Biochemist: The surface this antibody Fv covers combines a loop of hydrophobic and acidic residues with a lysine-rich patch on and beside the strands. It belongs to UPF0235 protein A2544_00525, from Bacteria candidate phyla.

Target: MKVFVKAKPNAKENKIIPPPLRLVPENEEWYTVSVKEPPIESRANEAITKLLAEHFKVSRSQVRLISGATSKRKVFEIRK

Starting Fv: VH: QITLKESGPTLVKPTQTLTLTCTVSGFSLTDYEIHWIRQPPGKALEWLGVIGKKGKKAYNAAFMSRLTITKDNSKNQVVLTMNNMDPVDTATYYCARYPDRQIPFAYWGQGTLVTVSS VL: DIQMTQSPSSLSASVGDRVTITCKASQDILDWLAWYQQKPGKAPKLLIYDADTRATGVPDRFSGSGYGTDFTFTISSLQPEDIATYFCQQNMFVPVTFGQGTKLEIK

Co-folded model of the target and the binder:
Amino acid sequence: MKVFVKAKPNAKENKIIPPPLRLVPENEEWYTVSVKEPPIESRANEAITKLLAEHFKVSRSQVRLISGATSKRKVFEIRK
Amino acid sequence: QITLKESGPTLVKPTQTLTLTCTVSGFSLTDYEIHWIRQPPGKALEWLGVIGKKGKKAYNAAFMSRLTITKDNSKNQVVLTMNNMDPVDTATYYCARYPDRQIPFAYWGQGTLVTVSS
Amino acid sequence: DIQMTQSPSSLSASVGDRVTITCKASQDILDWLAWYQQKPGKAPKLLIYDADTRATGVPDRFSGSGYGTDFTFTISSLQPEDIATYFCQQNMFVPVTFGQGTKLEIK
């Protein structure tokens, strides 16, 4: 399944904010993922992978970044 | 090449129904939402409503009672219908594309000015 | 509805000046904020989205910052072609709402 992420690096805490409730139908649901790590792409991306794995209760090997390695807007794939 | 173009009447009398058509090109209406937004002369933009990829709709509560948005995917057309027009509804009307993973409102139609007067 | 309040409502500056416009949301919108440029008789042009990300083809003199409720738009060195009205837009909640605009003029 695909998970859409807006990253917020250099945050005060590691946090996942689920997509806001929207009345607009069929919009993509974007998780906001805050991480303490700097916006150096490998560090932030690894921290996001860890938080997603914890949130969806899967192993890190089941979470893969598939687009947006250098972008605030990222797409991850979760294999179950 | 992505384009959107509004068409319809430019003059409407009070109490009449406005019908505007947004014709799109360069993308499929099954992949993107189309929003309607208007701008009264010299005033802020006002969001009217949206029709989603699968045809689900949402309307601004201020216009909900007199607003309908429909589409025909095969004709690449989105239609705005607004009942009971009033002179305060005089505005430039835009349709705009809102992508799910791309830039919000990066693609707008040129707009069409609709004047509501006797 | 989320109210978007811009400041100032109008601004006059010289070519080469740094211009700053602010936008305040009536509640937390995270970074779901965009900035637009609109010239008379034209559709709005998207400049900035996600509060700080420039749209494709937008010159780097345009920038944005902020998170939560307080947002800033900056033109680092004003050019003659930047005469326009600028406005913010939140896209976190329905209805989508826009700031009232800031009219920018060259002295």

Structural biologist: All structures and binding outcomes here are computed, not measured. Numbering is sequential along each chain; H: and L: mark the heavy and light chains, and target residues have no prefix. Each candidate is built on and compared with the baseline, the best design so far.

Biochemist: Take H:V50M with H:K56V in CDR-H2. H:Val50 rests on Val24, while H:Lys56 lies against Pro25 and Glu26.

Structural biologist: Computed binding is about level, so the baseline stays. H:Met50 still meets Val24, and H:Val56 trades Pro25 for Val24 while keeping a backbone hydrogen bond to Glu26, apparently an even exchange.

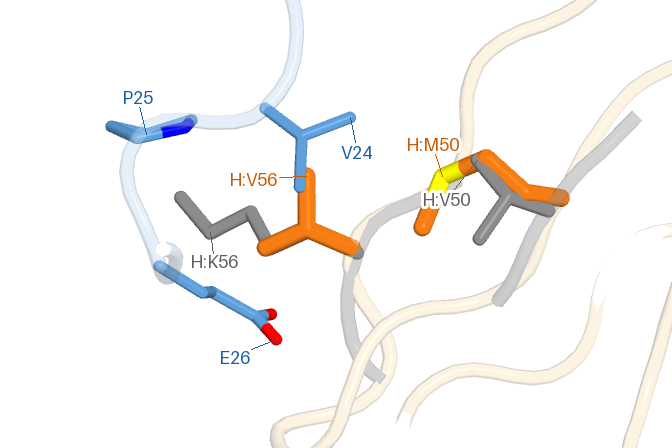
H:V50M and H:K56V beside Val24, Pro25 and Glu26, with old side chains gray, new ones orange and target residues blue. In every panel, a dashed line is a polar contact in that particular model; only those that persist from model to model count as bonds in the text.

Biochemist: What about H:K56M at that same site, with L:N91Q in CDR-L3, where the asparagine has no lasting contact?

Structural biologist: This candidate ranks higher and becomes the baseline. H:Met56 keeps the lysine's contacts, and the longer L:Gln91 just reaches Arg73. Either replacement could be responsible.

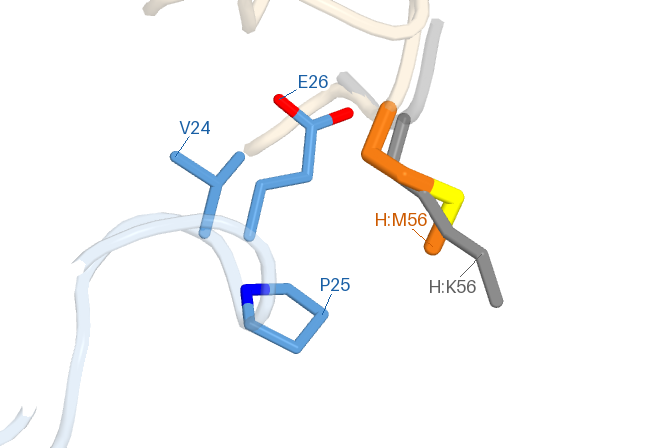
H:K56M beside Val24, Pro25 and Glu26.

Biochemist: L:Asp50 in CDR-L2 forms salt bridges with Lys6 and Arg73 and touches Lys72. What does L:D50W do?

Structural biologist: It is predicted to destabilize the complex severely. No reliable pose emerges, probably because a bulky, neutral ring cannot replace a carboxylate among positive charges.

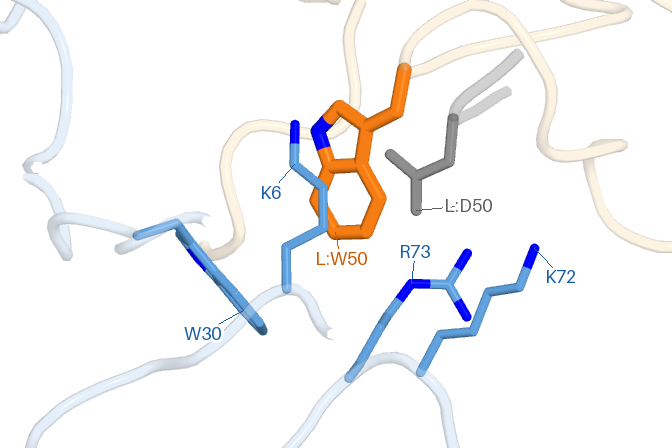
L:D50W among Lys6, Trp30, Lys72 and Arg73.

Biochemist: And H:R101P with L:W32R? The CDR-H3 arginine contacts Phe4, Glu28 and Arg73; the CDR-L1 tryptophan lies against Lys6, Pro20 and Trp30.

Structural biologist: Predicted affinity is far lower, and the Fv's placement becomes uncertain. Proline cannot make the salt bridge to Glu28, and the new arginine would bring positive charge near Lys6, but this pair cannot separate those effects.

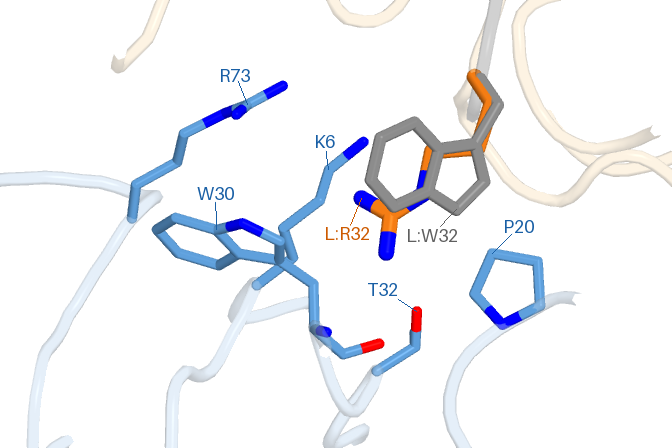
L:W32R laid onto the earlier design's pose, near Lys6, Pro20 and Trp30.

Biochemist: In CDR-H2, H:Lys54 touches Glu26 and hydrogen-bonds to it through the backbone, while H:Ala58 grazes Leu23 and Val24. How do H:K54Q and H:A58W fare?

Structural biologist: They rank lower, without a dependable pose. Tryptophan may crowd the loop, or losing a positive charge near Glu26 may matter.

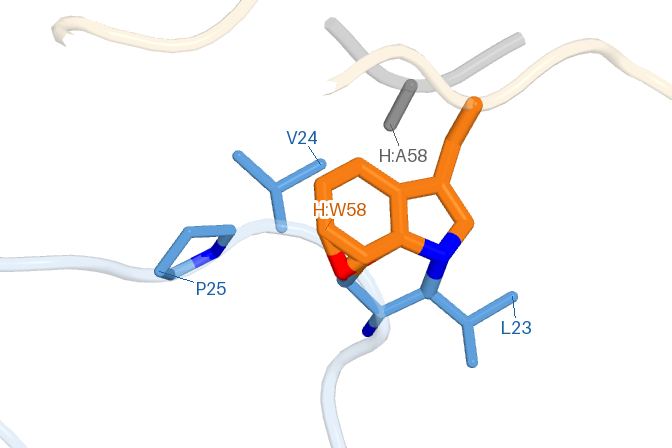
H:A58W beside Leu23, Val24 and Pro25.

Biochemist: Suppose that alanine takes H:A58V, alongside H:M56N, where methionine lies on Pro25 and Glu26.

Structural biologist: Computed binding goes up, and both carry forward. H:Asn56 keeps that packing and hydrogen-bonds to Glu26, H:Val58 meets Val24, and H:Lys53 now leans on Glu26. A polar partner plausibly suits the glutamate, though the pair shares the credit.

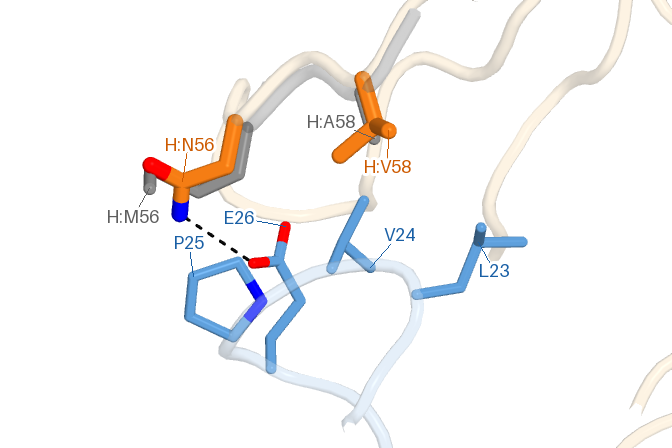
H:M56N and H:A58V along Leu23, Val24, Pro25 and Glu26.

Biochemist: What of H:K54R, next to Glu26, with L:D31N? That CDR-L1 aspartate pairs with Lys6 and Lys72.

Structural biologist: The candidate ranks far lower, and its contacts cannot be assigned confidently. Neutralizing the aspartate would forfeit its salt bridges, a likely cause, although the arginine may contribute.

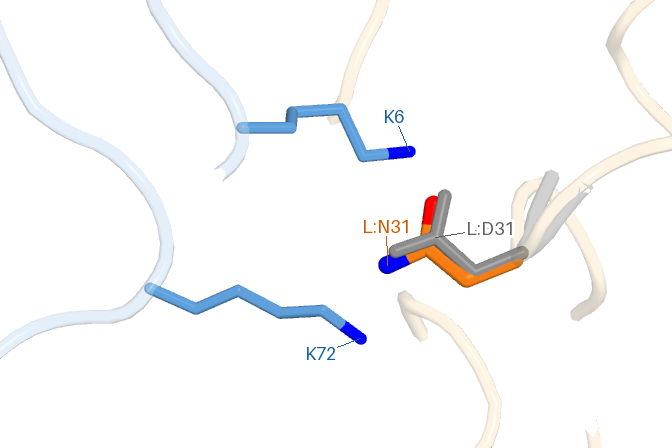
L:D31N superimposed on the earlier design's pose, near Lys6 and Lys72.

Biochemist: H:Val50 now only brushes Val24, while H:Val58 sits against it. What happens with H:V50I and H:V58A?

Structural biologist: Together they are predicted to stabilize the complex, giving a new baseline. H:Ile50 reaches both Leu23 and Val24, which the restored alanine merely skims. H:Gly55 gains a backbone hydrogen bond to Glu26, and H:Asn56 adds Val24. Shifting bulk from position 58 to 50 may seat the loop better.

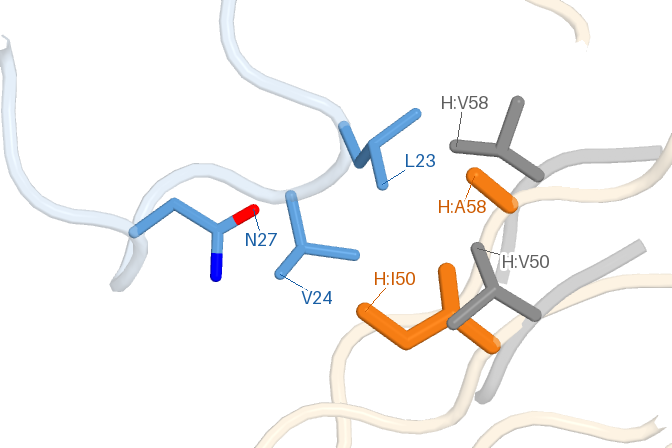
H:V50I and H:V58A near Leu23, Val24 and Asn27.

Biochemist: How about H:G55I, at the glycine now bonded to Glu26?

Structural biologist: Computed binding goes down sharply, with no trustworthy pose. This part of CDR-H2 may need glycine's small size or backbone freedom.

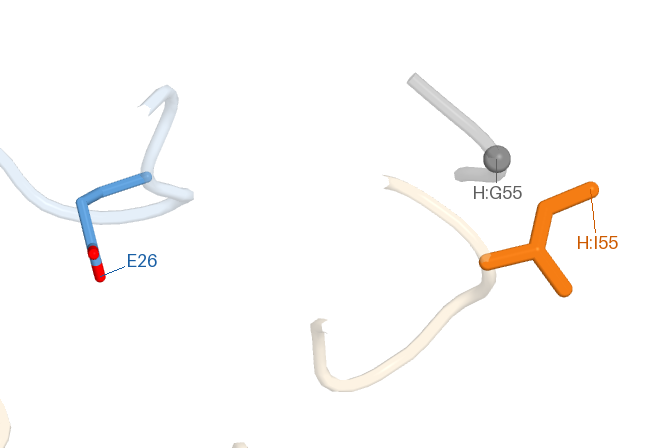
H:G55I beside Glu26.

Biochemist: H:Pro99 in CDR-H3 makes no consistent target contact. What follows from H:P99G?

Structural biologist: Predicted affinity is higher, and the replacement joins the baseline. Glycine makes no consistent contact either, but H:Gln102 gains packing against Glu28, and L:Gln91 hydrogen-bonds to Arg73. A freer backbone may let those residues settle.

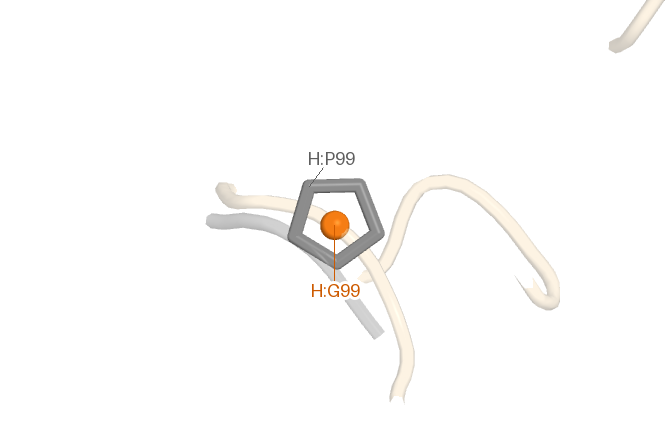
H:P99G, with no target residue close enough to draw.

Biochemist: Consider L:D50Q with L:T53R in CDR-L2. The aspartate bridges Lys6 and Arg73; the threonine lightly touches Lys72.

Structural biologist: That pair is predicted to destabilize the complex greatly. The pose is unresolved, but removing an acid and adding a base probably both work against this positive patch.

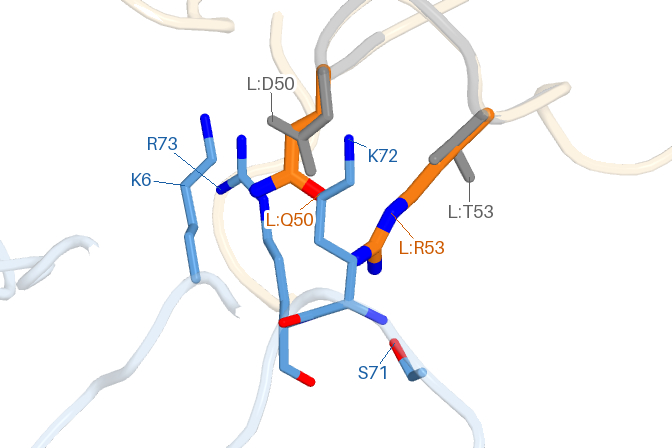
L:D50Q and L:T53R laid onto the earlier design's pose, near Lys6, Lys72 and Arg73.

Biochemist: And H:R101L with L:W32Y? The arginine now pairs with Glu28 and contacts Trp30, Val75 and Arg73; the tryptophan still covers Lys6, Pro20 and Trp30.

Structural biologist: The ranking is essentially unchanged, so the baseline holds. H:Leu101 lies against Trp30 and Arg73, keeping the backbone bond to Arg73. L:Tyr32 retains Lys6 and Pro20 and hydrogen-bonds to Trp30's backbone. H:Lys53 picks up a salt bridge with Glu28, perhaps compensating for the arginine's.

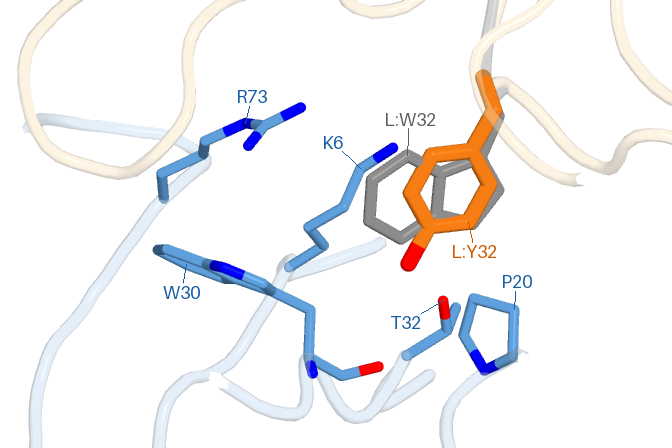
L:W32Y near Lys6, Pro20 and Trp30.

Biochemist: What does L:W32R do alone, replacing that same ring?

Structural biologist: Predicted affinity is much lower, and no convincing pose remains. So this replacement is damaging even without H:P101. Since tyrosine is tolerated in its pairing, the site seems to favor an aromatic ring over a positive charge.

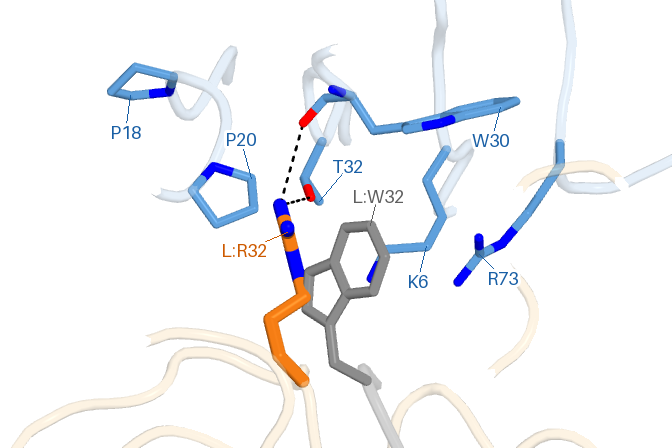
L:W32R near Lys6, Pro20, Trp30 and Arg73.

Biochemist: Take H:G52L with H:Q102W. The CDR-H2 glycine skims Val24 and Glu26. The CDR-H3 glutamine touches Asn27 and Glu28, with hydrogen bonds to Glu28's backbone and Arg73.

Structural biologist: This ranks far lower. H:Leu52 meets Pro25 and Glu26, and H:Trp102 contacts Trp30 while bonding to Glu28 and Arg73. However, H:Trp47 and H:Ile50 lose Leu23, and H:Lys54 loses its packing against Glu26. The added bulk may displace the loop.

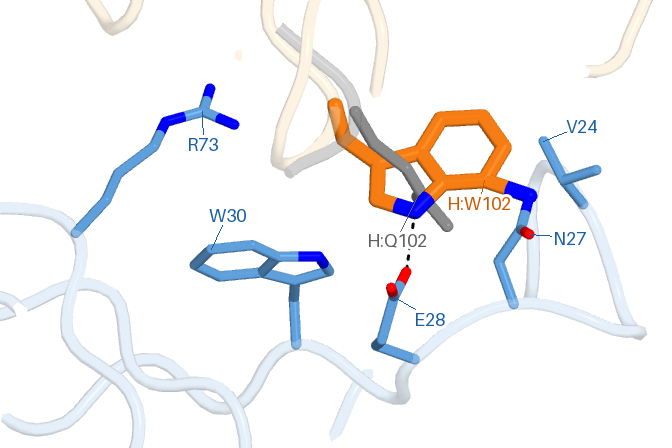
H:Q102W near Asn27, Glu28, Trp30 and Arg73.

Biochemist: H:Asn56 lies along Val24, Pro25 and Glu26, bonding to Glu26 through both backbone and side chain. What about H:N56M?

Structural biologist: Computed binding goes down. Methionine preserves the packing and backbone bond, but the side-chain hydrogen bond disappears, as does H:Lys53's packing against Glu26. That suggests the amide itself is useful.

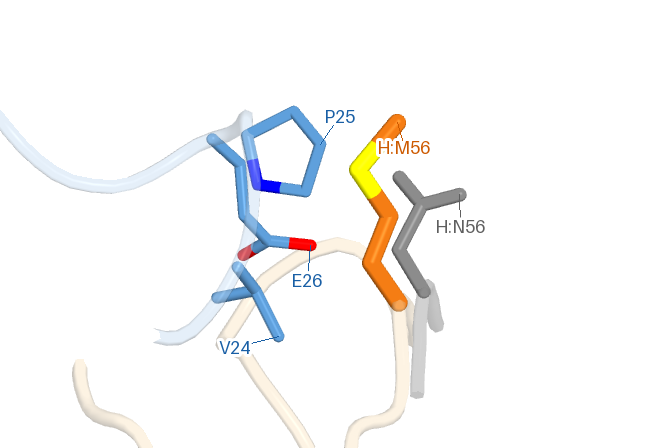
H:N56M beside Val24, Pro25 and Glu26.

Biochemist: And H:G55L, where the glycine backbone bonds to Glu26?

Structural biologist: It is predicted to destabilize the complex strongly. Leucine holds no persistent contact, and H:Asn56 also loses its backbone bond to Glu26. As with isoleucine, a large side chain probably distorts this stretch.

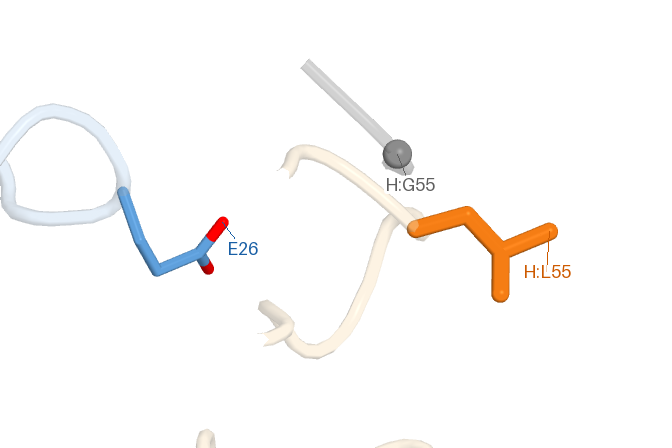
H:G55L beside Glu26.

Biochemist: Which design ranks highest overall?

Structural biologist: The one carrying H:V50I, H:K56N, H:P99G and L:N91Q. It ranks far above the start, with a confidently predicted interface.

Its sequence: VH: QITLKESGPTLVKPTQTLTLTCTVSGFSLTDYEIHWIRQPPGKALEWLGIIGKKGNKAYNAAFMSRLTITKDNSKNQVVLTMNNMDPVDTATYYCARYGDRQIPFAYWGQGTLVTVSS VL: DIQMTQSPSSLSASVGDRVTITCKASQDILDWLAWYQQKPGKAPKLLIYDADTRATGVPDRFSGSGYGTDFTFTISSLQPEDIATYFCQQQMFVPVTFGQGTKLEIK

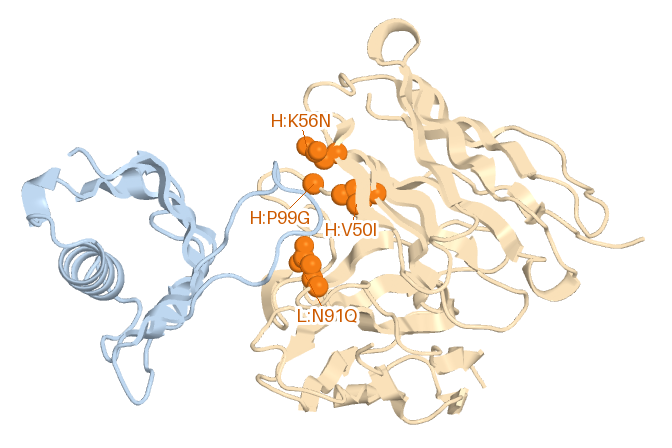
The whole final complex, with the target pale blue, the binder pale orange and side chains that differ from the start as orange spheres.

Biochemist: So what does this target want from a binder?

Structural biologist: The predictions favor acids at L:31, L:50 and L:52 facing Lys6, Lys72 and Arg73, although L:52 is supported by contacts alone. Nearby, they favor an aromatic ring at L:32, and glutamine at L:91 can reach Arg73.

Along the target loop, they favor moderate hydrophobic bulk against Leu23 and Val24, with isoleucine at H:50 paired with alanine at H:58. Glu26 is held by the backbone of H:54 through H:56, with glycine preferred at H:55 and asparagine at H:56. Glycine at H:99 appears to help H:Gln102 meet Glu28, while H:101 accepts arginine or, alongside L:Tyr32, leucine.

They argue against removing acids or adding positive charge opposite the basic patch, and against crowding the loop with large side chains, most clearly at H:55.